# Designing an antibody against an acyl carrier protein

Our target was an acyl carrier protein from Alphaproteobacteria, and our binder was an antibody Fv.

Target sequence: MNDITAEVRDIIVFHLGVPEAKITHDARFKDDLGADSLDLVEIVMTCEERFDLEIPTKAAVTLATVGDVVRYIETRQAEPAAPAKSVAVRRPRLSFG

Starting design: VH: QVQLQESGAEVMKPGASVKISCKATGYTFTRYAMEWMKQRPGGGLEYIGEIIIRVGMTYYNEKFKGKATFTADTSSNTAYMQLSSLTSEDSAVYYCARTHQGDMYWGQGTTLTVSS VL: DIELTQSPATLSVTPGDSVSLSCRASQSIYKNLHWYQQKSHEPPRLLIKYASQSASGIPSRFSGSGSGTDFTLSINSVETEDFGMYFCGQKFKGRRTFGGGTKLEIK

Predicted complex (target, then binder):
Amino acid sequence: MNDITAEVRDIIVFHLGVPEAKITHDARFKDDLGADSLDLVEIVMTCEERFDLEIPTKAAVTLATVGDVVRYIETRQAEPAAPAKSVAVRRPRLSFG
Amino acid sequence: QVQLQESGAEVMKPGASVKISCKATGYTFTRYAMEWMKQRPGGGLEYIGEIIIRVGMTYYNEKFKGKATFTADTSSNTAYMQLSSLTSEDSAVYYCARTHQGDMYWGQGTTLTVSS
Amino acid sequence: DIELTQSPATLSVTPGDSVSLSCRASQSIYKNLHWYQQKSHEPPRLLIKYASQSASGIPSRFSGSGSGTDFTLSINSVETEDFGMYFCGQKFKGRRTFGGGTKLEIK
């Protein structure tokens, strides 16, 4: 298993404190896992840090299930990326510390 | 290292408003939320709420809606909490705090005394 | 909101004793429970995060256990600098709450 699904589950456990067994691909953050909008923003921000990617607000509002988040990350990591070492700073690089 | 420096102690009259500041250093200010807590004499801690700095989204504990207002200035890496319509019930120590992966970094606290 | 109930309210002990402090959540929070020490006129200091993980620089005599609703902070062989207030706290569903505290005092 690649680590994306496992890492997303860990993030959800940290933020929501739900058992891993409830964190299925079809699980809905709000209806099934008890997340509110603040929880979702914080989960998305943590995913951006963990996976070194951006999730614009417009995209973030479409991520209703755990599987939606995993697929989004998988899609972005499969895309060719512009070199991160350019000095364009329109979205500051986030570090995970 | 992460440091949060709060503004100094305040003595205020009932009915006034006060604005407490929390200056952040040692990390990227816009990456994290800033939380605020109240601690009354006798030791009870209450979560007031938080601001997600990057987008300015706020959440307030129901007890503090209408009492507290959070803002932030990303040019000075400073978060603010304004408390309005002060009463003696607002006398407490107020903390800002930043959380990251279970770690929690606290400001030194701002003592507010509301008296006639 | 998730209520955290700490017990006992006060523990009176002699240095060298081993003690356990209890924190009970009103609903399951998995391991999302943290322990803090607070001495007079200081901000809280994180001791234990996520029920059982020691924070940086915390002496090994402090340990935490539990999950779900029942959590324990253990202090093995209390030292004189350990007297003060102990709080449990959690952040679940974006909302942070704290227990009422346990005062650890010299007998």

The site was mostly helical. It mixed hydrophobic target residues, such as V13, F14, L38, V41 and M45, with acidic ones, such as E42, E48 and E49. At the outset, heavy I52 lay against target L38, V41 and M45, while heavy R54 and light K91 formed salt bridges with target E48 and E42, respectively. Numbering is sequential along each chain.

Every verdict on binding came from a prediction, with structures and outcomes alike computed rather than measured. A script chose the mutations, and each mutant was compared with the baseline, the best design up to that point.

## 1. Heavy Q101->F / light N32->F / light K93->G

This mutant was predicted to bind better and became the baseline. All three original residues had only grazed the target. Now heavy F101, in CDR-H3, packed against target I11, F14, T46 and F96. Light F32, in CDR-L1, met target V13 and F14, and light G93, in CDR-L3, formed a backbone-to-backbone hydrogen bond with target F14.

The pose shifted, bringing light F92 onto target V13 and taking heavy I52 and M57 off target V41. Covering a hydrophobic patch with aromatic rings plausibly helped, though we cannot credit any single mutation.

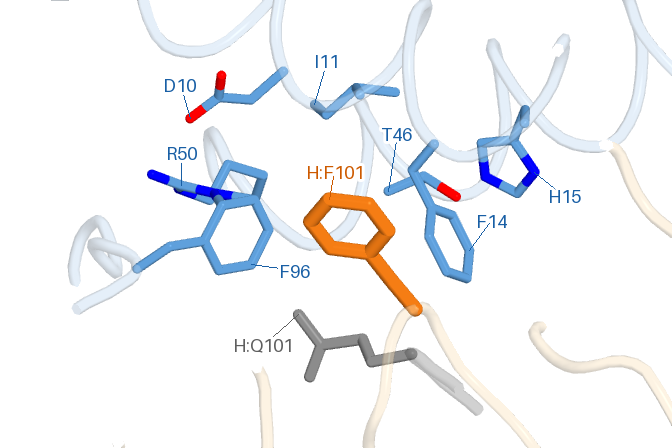
Heavy Q101->F, with the old side chain in gray, the new one in orange, and target residues including I11, F14, T46 and F96 in blue. Dashes in these pictures mark polar contacts in a single prediction; the text goes by what most predictions agree on, which may be fewer bonds.

## 2. Light Y30->W / light F32->Q / light F92->S

Predicted binding was far weaker. All three original rings had touched target V13, and light Y30 had also hydrogen-bonded to the backbone of target E20. The mutant could not be placed reliably, so we have no new contacts to inspect, but trading two phenylalanines for polar residues probably removed hydrophobic cover.

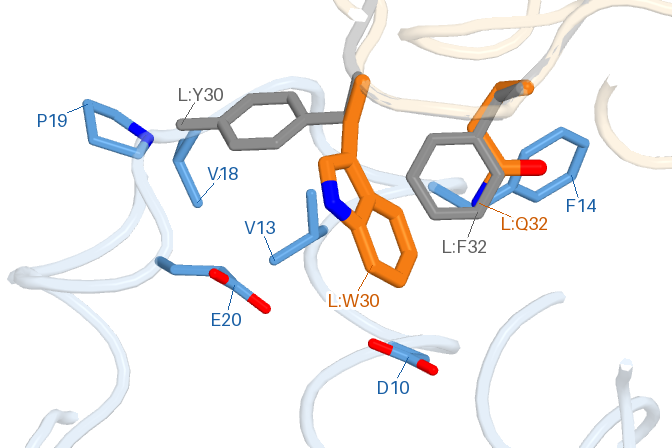
Light F32->Q / light Y30->W, laid onto the baseline pose near target V13, F14 and E20.

## 3. Heavy A33->K / light G93->P

This pair was predicted to destabilize the complex severely, and no dependable pose emerged. Proline lacks a backbone NH and restricts the loop, so it may have disrupted the hydrogen bond between light G93 and target F14. Meanwhile, lysine put a long, charged side chain in CDR-H1, where heavy A33 had just brushed target M45.

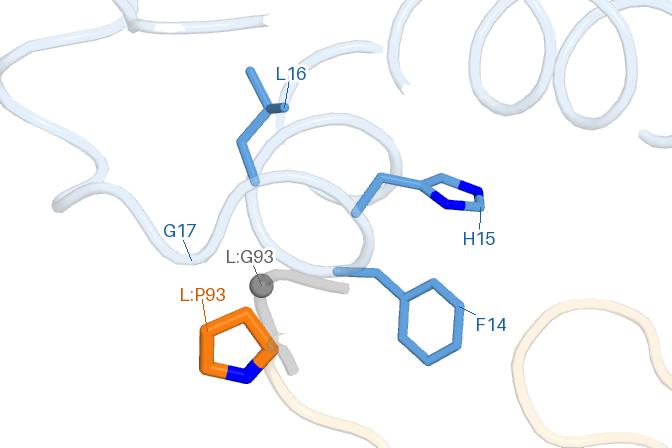
Light G93->P beside target F14, H15, L16 and G17.

## 4. Heavy R31->I / light G93->Q / light G94->N

The mutant was predicted to bind far worse, and its placement was uncertain. Isoleucine could not supply the salt bridge that heavy R31 had made with target E49. Replacing two neighboring glycines may also have hindered the CDR-L3 turn beside target F14 and H15.

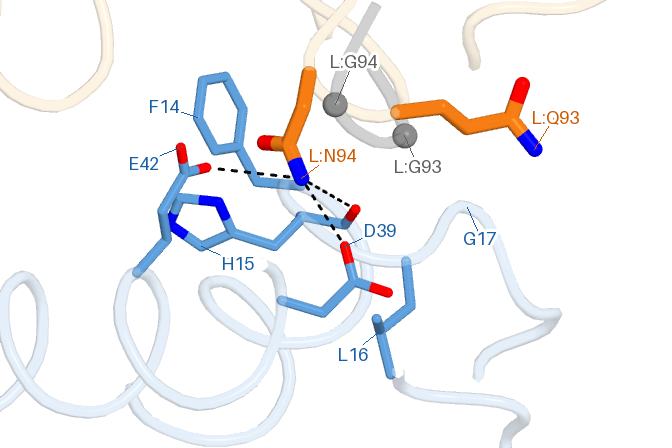
Light G93->Q / light G94->N near target F14, H15, D39 and E42.

## 5. Heavy Y32->S

This mutation alone made predicted binding much weaker. Heavy Y32, in CDR-H1, had both rested against target E49 and hydrogen-bonded to it. Serine was perhaps too short to fill that space, although there was no trustworthy pose to confirm it.

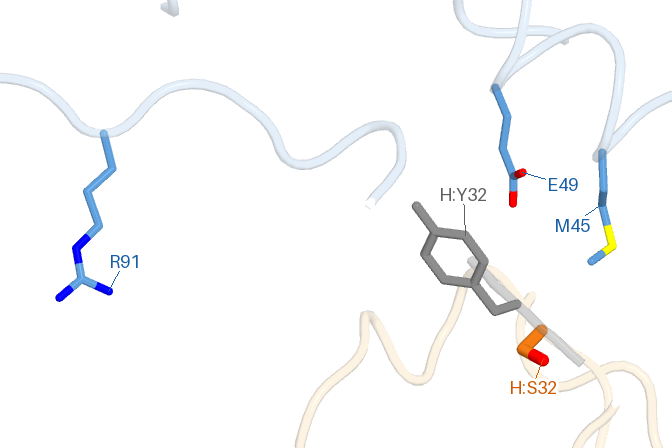
Heavy Y32->S with target M45, E49 and R91.

## 6. Light F92->W / light G94->I

Here the prediction was for far weaker binding, with no settled arrangement of the complex. Light F92 had fitted against target V13, F14 and G17, while light G94 had skimmed target F14 and H15. Both replacements added bulk, which may have crowded the loop.

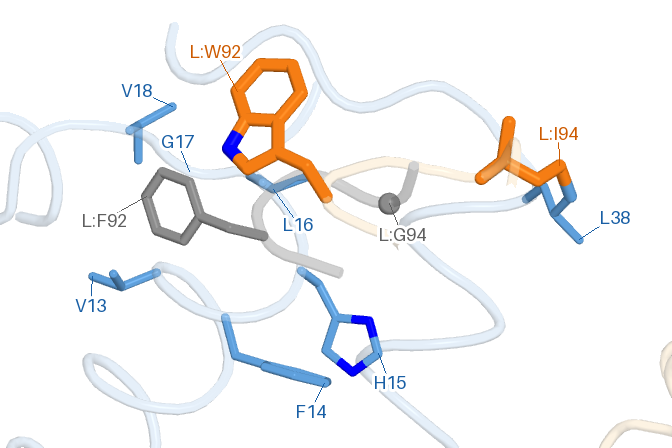
Light F92->W / light G94->I near target V13, F14, H15 and G17.

## 7. Heavy Y32->M / light F92->L

These mutations were predicted to destabilize the complex greatly. They removed one ring from beside target E49 and another from target V13, F14 and G17. The new contacts were unresolved, but hydrophobic character alone was apparently insufficient at one or both positions.

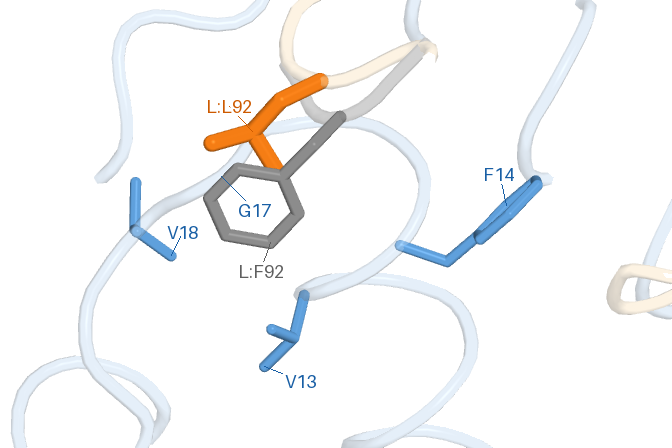
Light F92->L beside target V13, F14, G17 and V18.

## 8. Light G93->Y

With just this change, the antibody was predicted to bind far worse and had no reliable pose. Light G93 had approached target F14 closely enough to bond backbone to backbone. Glycine allows backbone shapes that other residues resist, so tyrosine may have distorted the turn or simply lacked room.

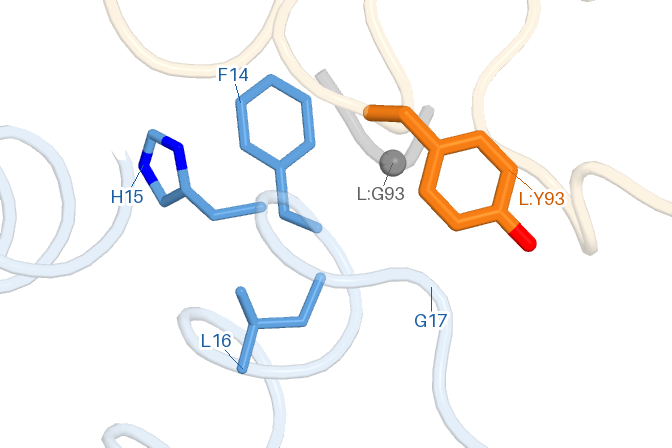
Light G93->Y with target F14, H15, L16 and G17.

## 9. Heavy F101->L

Predicted binding became much weaker. Heavy F101 had nestled among target I11, F14, T46 and F96, whereas the leucine mutant could not be positioned with confidence. Since both side chains are hydrophobic, the broad, flat ring was probably what mattered.

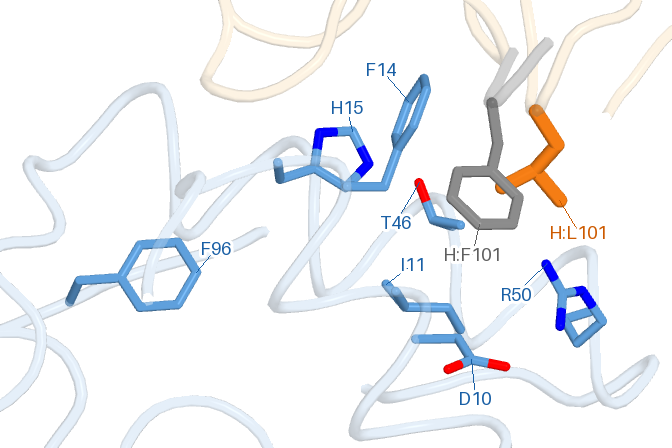
Heavy F101->L among target I11, F14, T46 and F96.

## 10. Light K31->N / light F92->Y

This mutant was predicted to bind much worse, leaving its pose in doubt. Asparagine removed the charge behind the salt bridge from light K31 to target D10. Tyrosine added a hydroxyl to a ring that had lain against target V13, F14 and G17. Either could have been costly.

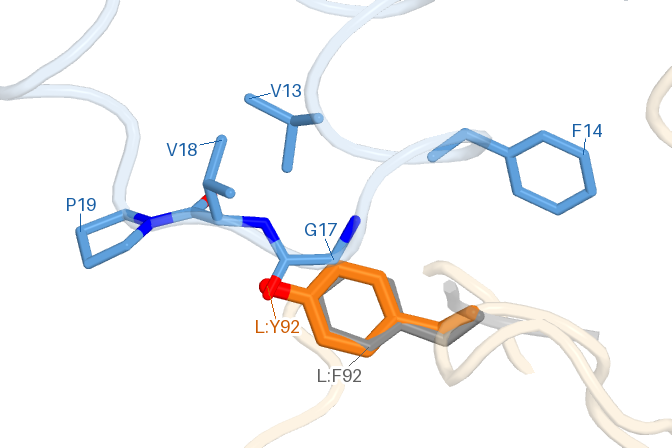
Light F92->Y, laid onto the baseline pose near target V13, F14 and G17.

## 11. Heavy R31->L / heavy F101->L / light Y30->D

Together these were predicted to destabilize the complex sharply, and no credible pose was found. Heavy F101->L had already been damaging alone. This mutant also gave up the heavy R31 salt bridge to target E49 and put a negative charge where light Y30 had met target V13 and the backbone of acidic E20.

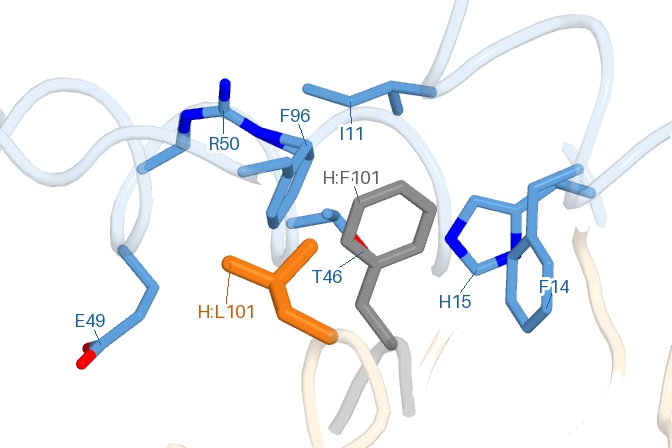
Heavy F101->L, laid onto the baseline pose near target I11, F14, T46 and F96.

## 12. Heavy D103->T

Predicted binding was far stronger, and this mutant became the baseline. Neither residue at this CDR-H3 position made steady contact with the target, although light F32 gained packing against target D10. The contacts hardly explain so large a gain. Removing a negative charge may have eased repulsion from the acidic site, or altered the loop's preferred shape.

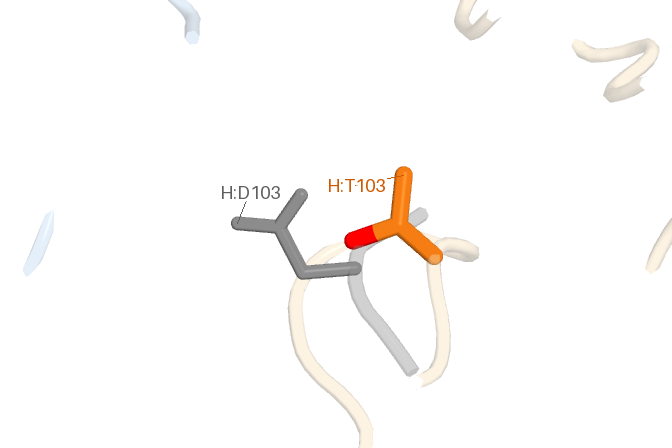
Heavy D103->T, with no target residue near enough to be drawn.

## 13. Heavy Y32->L / heavy F101->Y

Predicted binding was essentially unchanged, so the baseline stayed. Heavy L32 lost the tyrosine's contacts with target E49 and only grazed target M45. Heavy Y101 kept the packing against target I11, F14 and T46, lost that against D10 and F96, and hydrogen-bonded to the backbone of target I11. The mutations may each have been mild, or may have offset one another.

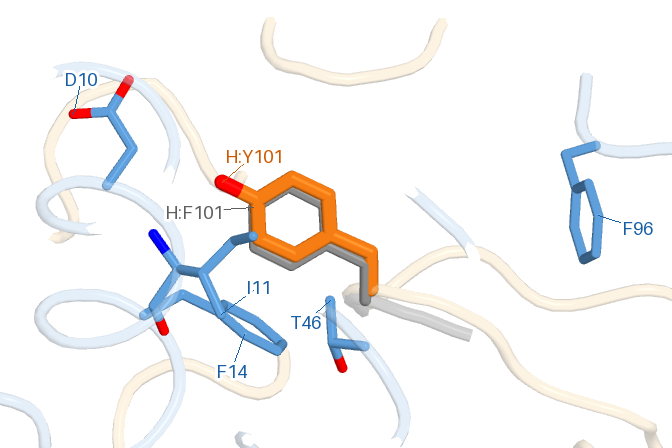
Heavy F101->Y among target D10, I11, F14, T46 and F96.

## 14. Heavy V55->R / light F92->R / light G93->Y

This combination was predicted to bind far worse and yielded no convincing pose. Light G93->Y had already hurt on its own, and arginine now replaced the ring covering target V13, F14 and G17. Heavy V55 had made only glancing contact with target V41, and we cannot separate out its contribution.

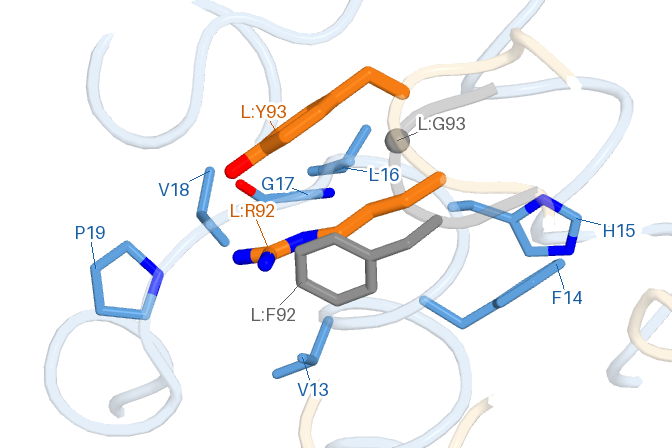
Light F92->R / light G93->Y, laid onto the baseline pose near target V13, F14, H15 and G17.

## 15. Heavy I52->V / heavy H100->K

This pair was predicted to stabilize the complex and was carried into the baseline. In CDR-H2, the smaller heavy V52 preserved the contacts with target L38, E42 and M45. Heavy H100 had leaned on target T46 and E49; lysine let go of T46 but added a salt bridge to E49.

Elsewhere, heavy V55 gained packing against target V41, and heavy Y32 lost its hydrogen bond to target E49. The new charge pair is a plausible explanation, but neither mutation was tried alone.

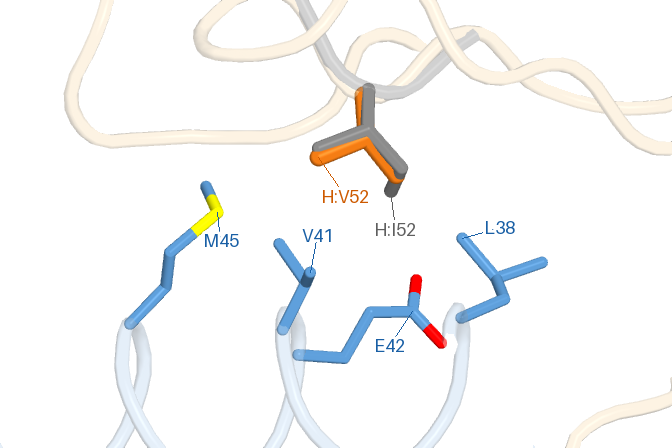
Heavy I52->V beside target L38, V41, E42 and M45.

## 16. Heavy G102->P

Proline here made predicted binding far weaker. Like the glycine, it only brushed target F14, and the contact changes appeared on the other chain. Light F32 and F92 both came off target F14, while light F32 replaced light Y30 against target V13. A stiffer CDR-H3 may have disturbed the neighboring light-chain packing.

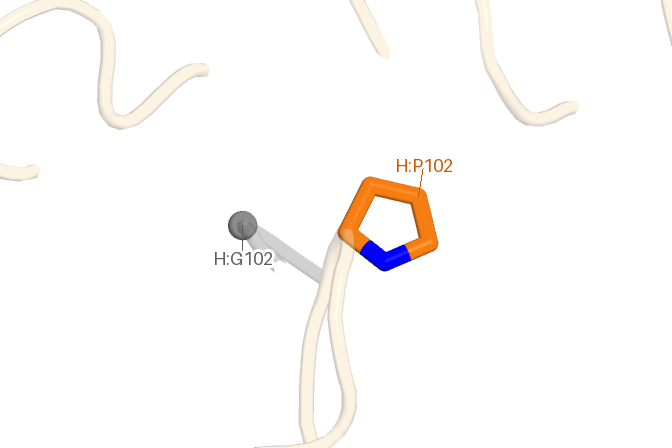
Heavy G102->P, with the old binder laid onto the new pose and no target residue near enough to be drawn.

## 17. Heavy Y32->F / heavy F101->W / light G93->S

The mutant was predicted to bind much worse. Yet all three positions kept their contacts, including the backbone hydrogen bond from light S93 to target F14. The losses lay in CDR-L1, where light Y30 gave up its packing and hydrogen bond with target E20, and light F32 left target D10. Added bulk may have nudged the interface, but the contacts offer only a partial explanation.

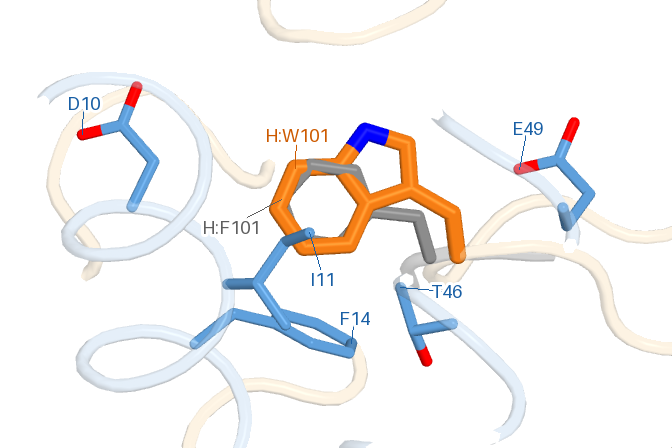
Heavy F101->W among target D10, I11, F14, T46 and E49.

## 18. Heavy R31->F / light F32->L

Predicted binding was much weaker, and the antibody adopted a different pose. Heavy R31 had hydrogen-bonded to the backbone of target L53, whereas phenylalanine merely skimmed target L38 and E42. Light F32 had packed against target D10 and F14, whereas leucine scarcely reached target L16. Losing either anchor could have let the antibody move.

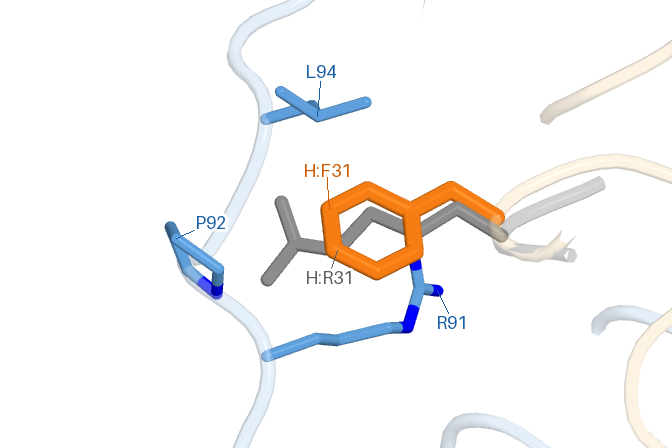
Heavy R31->F, with the old binder laid onto the new pose near target R91, P92 and L94.

## What the predictions favored

The best design overall was mutant 15, predicted to bind far better than the start. It carried heavy I52->V / H100->K / Q101->F / D103->T and light N32->F / K93->G.

Final design: VH: QVQLQESGAEVMKPGASVKISCKATGYTFTRYAMEWMKQRPGGGLEYIGEIVIRVGMTYYNEKFKGKATFTADTSSNTAYMQLSSLTSEDSAVYYCARTKFGTMYWGQGTTLTVSS VL: DIELTQSPATLSVTPGDSVSLSCRASQSIYKFLHWYQQKSHEPPRLLIKYASQSASGIPSRFSGSGSGTDFTLSINSVETEDFGMYFCGQKFGGRRTFGGGTKLEIK

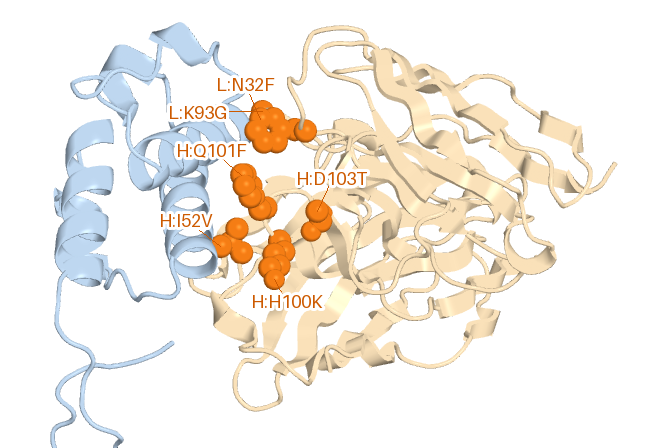
The final complex, with the target in pale blue, the binder in pale orange, and side chains that differ from the start as orange spheres.

So what did this target want? First, the predictions favored aromatic rings around target V13 and F14, supplied by heavy F101 and light Y30, F32 and F92, with glycine at light 93 bonding to the target backbone. Tyrosine at heavy 101 was tolerated alongside leucine at heavy 32.

Second, the favored design met acidic residues with positive charges. Light K31 paired with target D10, light K91 with target E42, heavy R54 with target E48, and heavy K100 with target E49. Neutral threonine was much preferred to aspartate at heavy 103, even without steady contact. Hydrophobic heavy V52, V55 and M57 covered the patch around target L38, V41 and M45.

Finally, single mutations argued against leucine at heavy 101, serine at heavy 32, tyrosine at light 93 and proline at heavy 102. Every mutant that replaced light F92 was also predicted to bind far worse, though each carried other mutations. Against this target, the predictions favored keeping the rings and the glycines at light 93 and heavy 102, while matching the site's negative charge with positive side chains.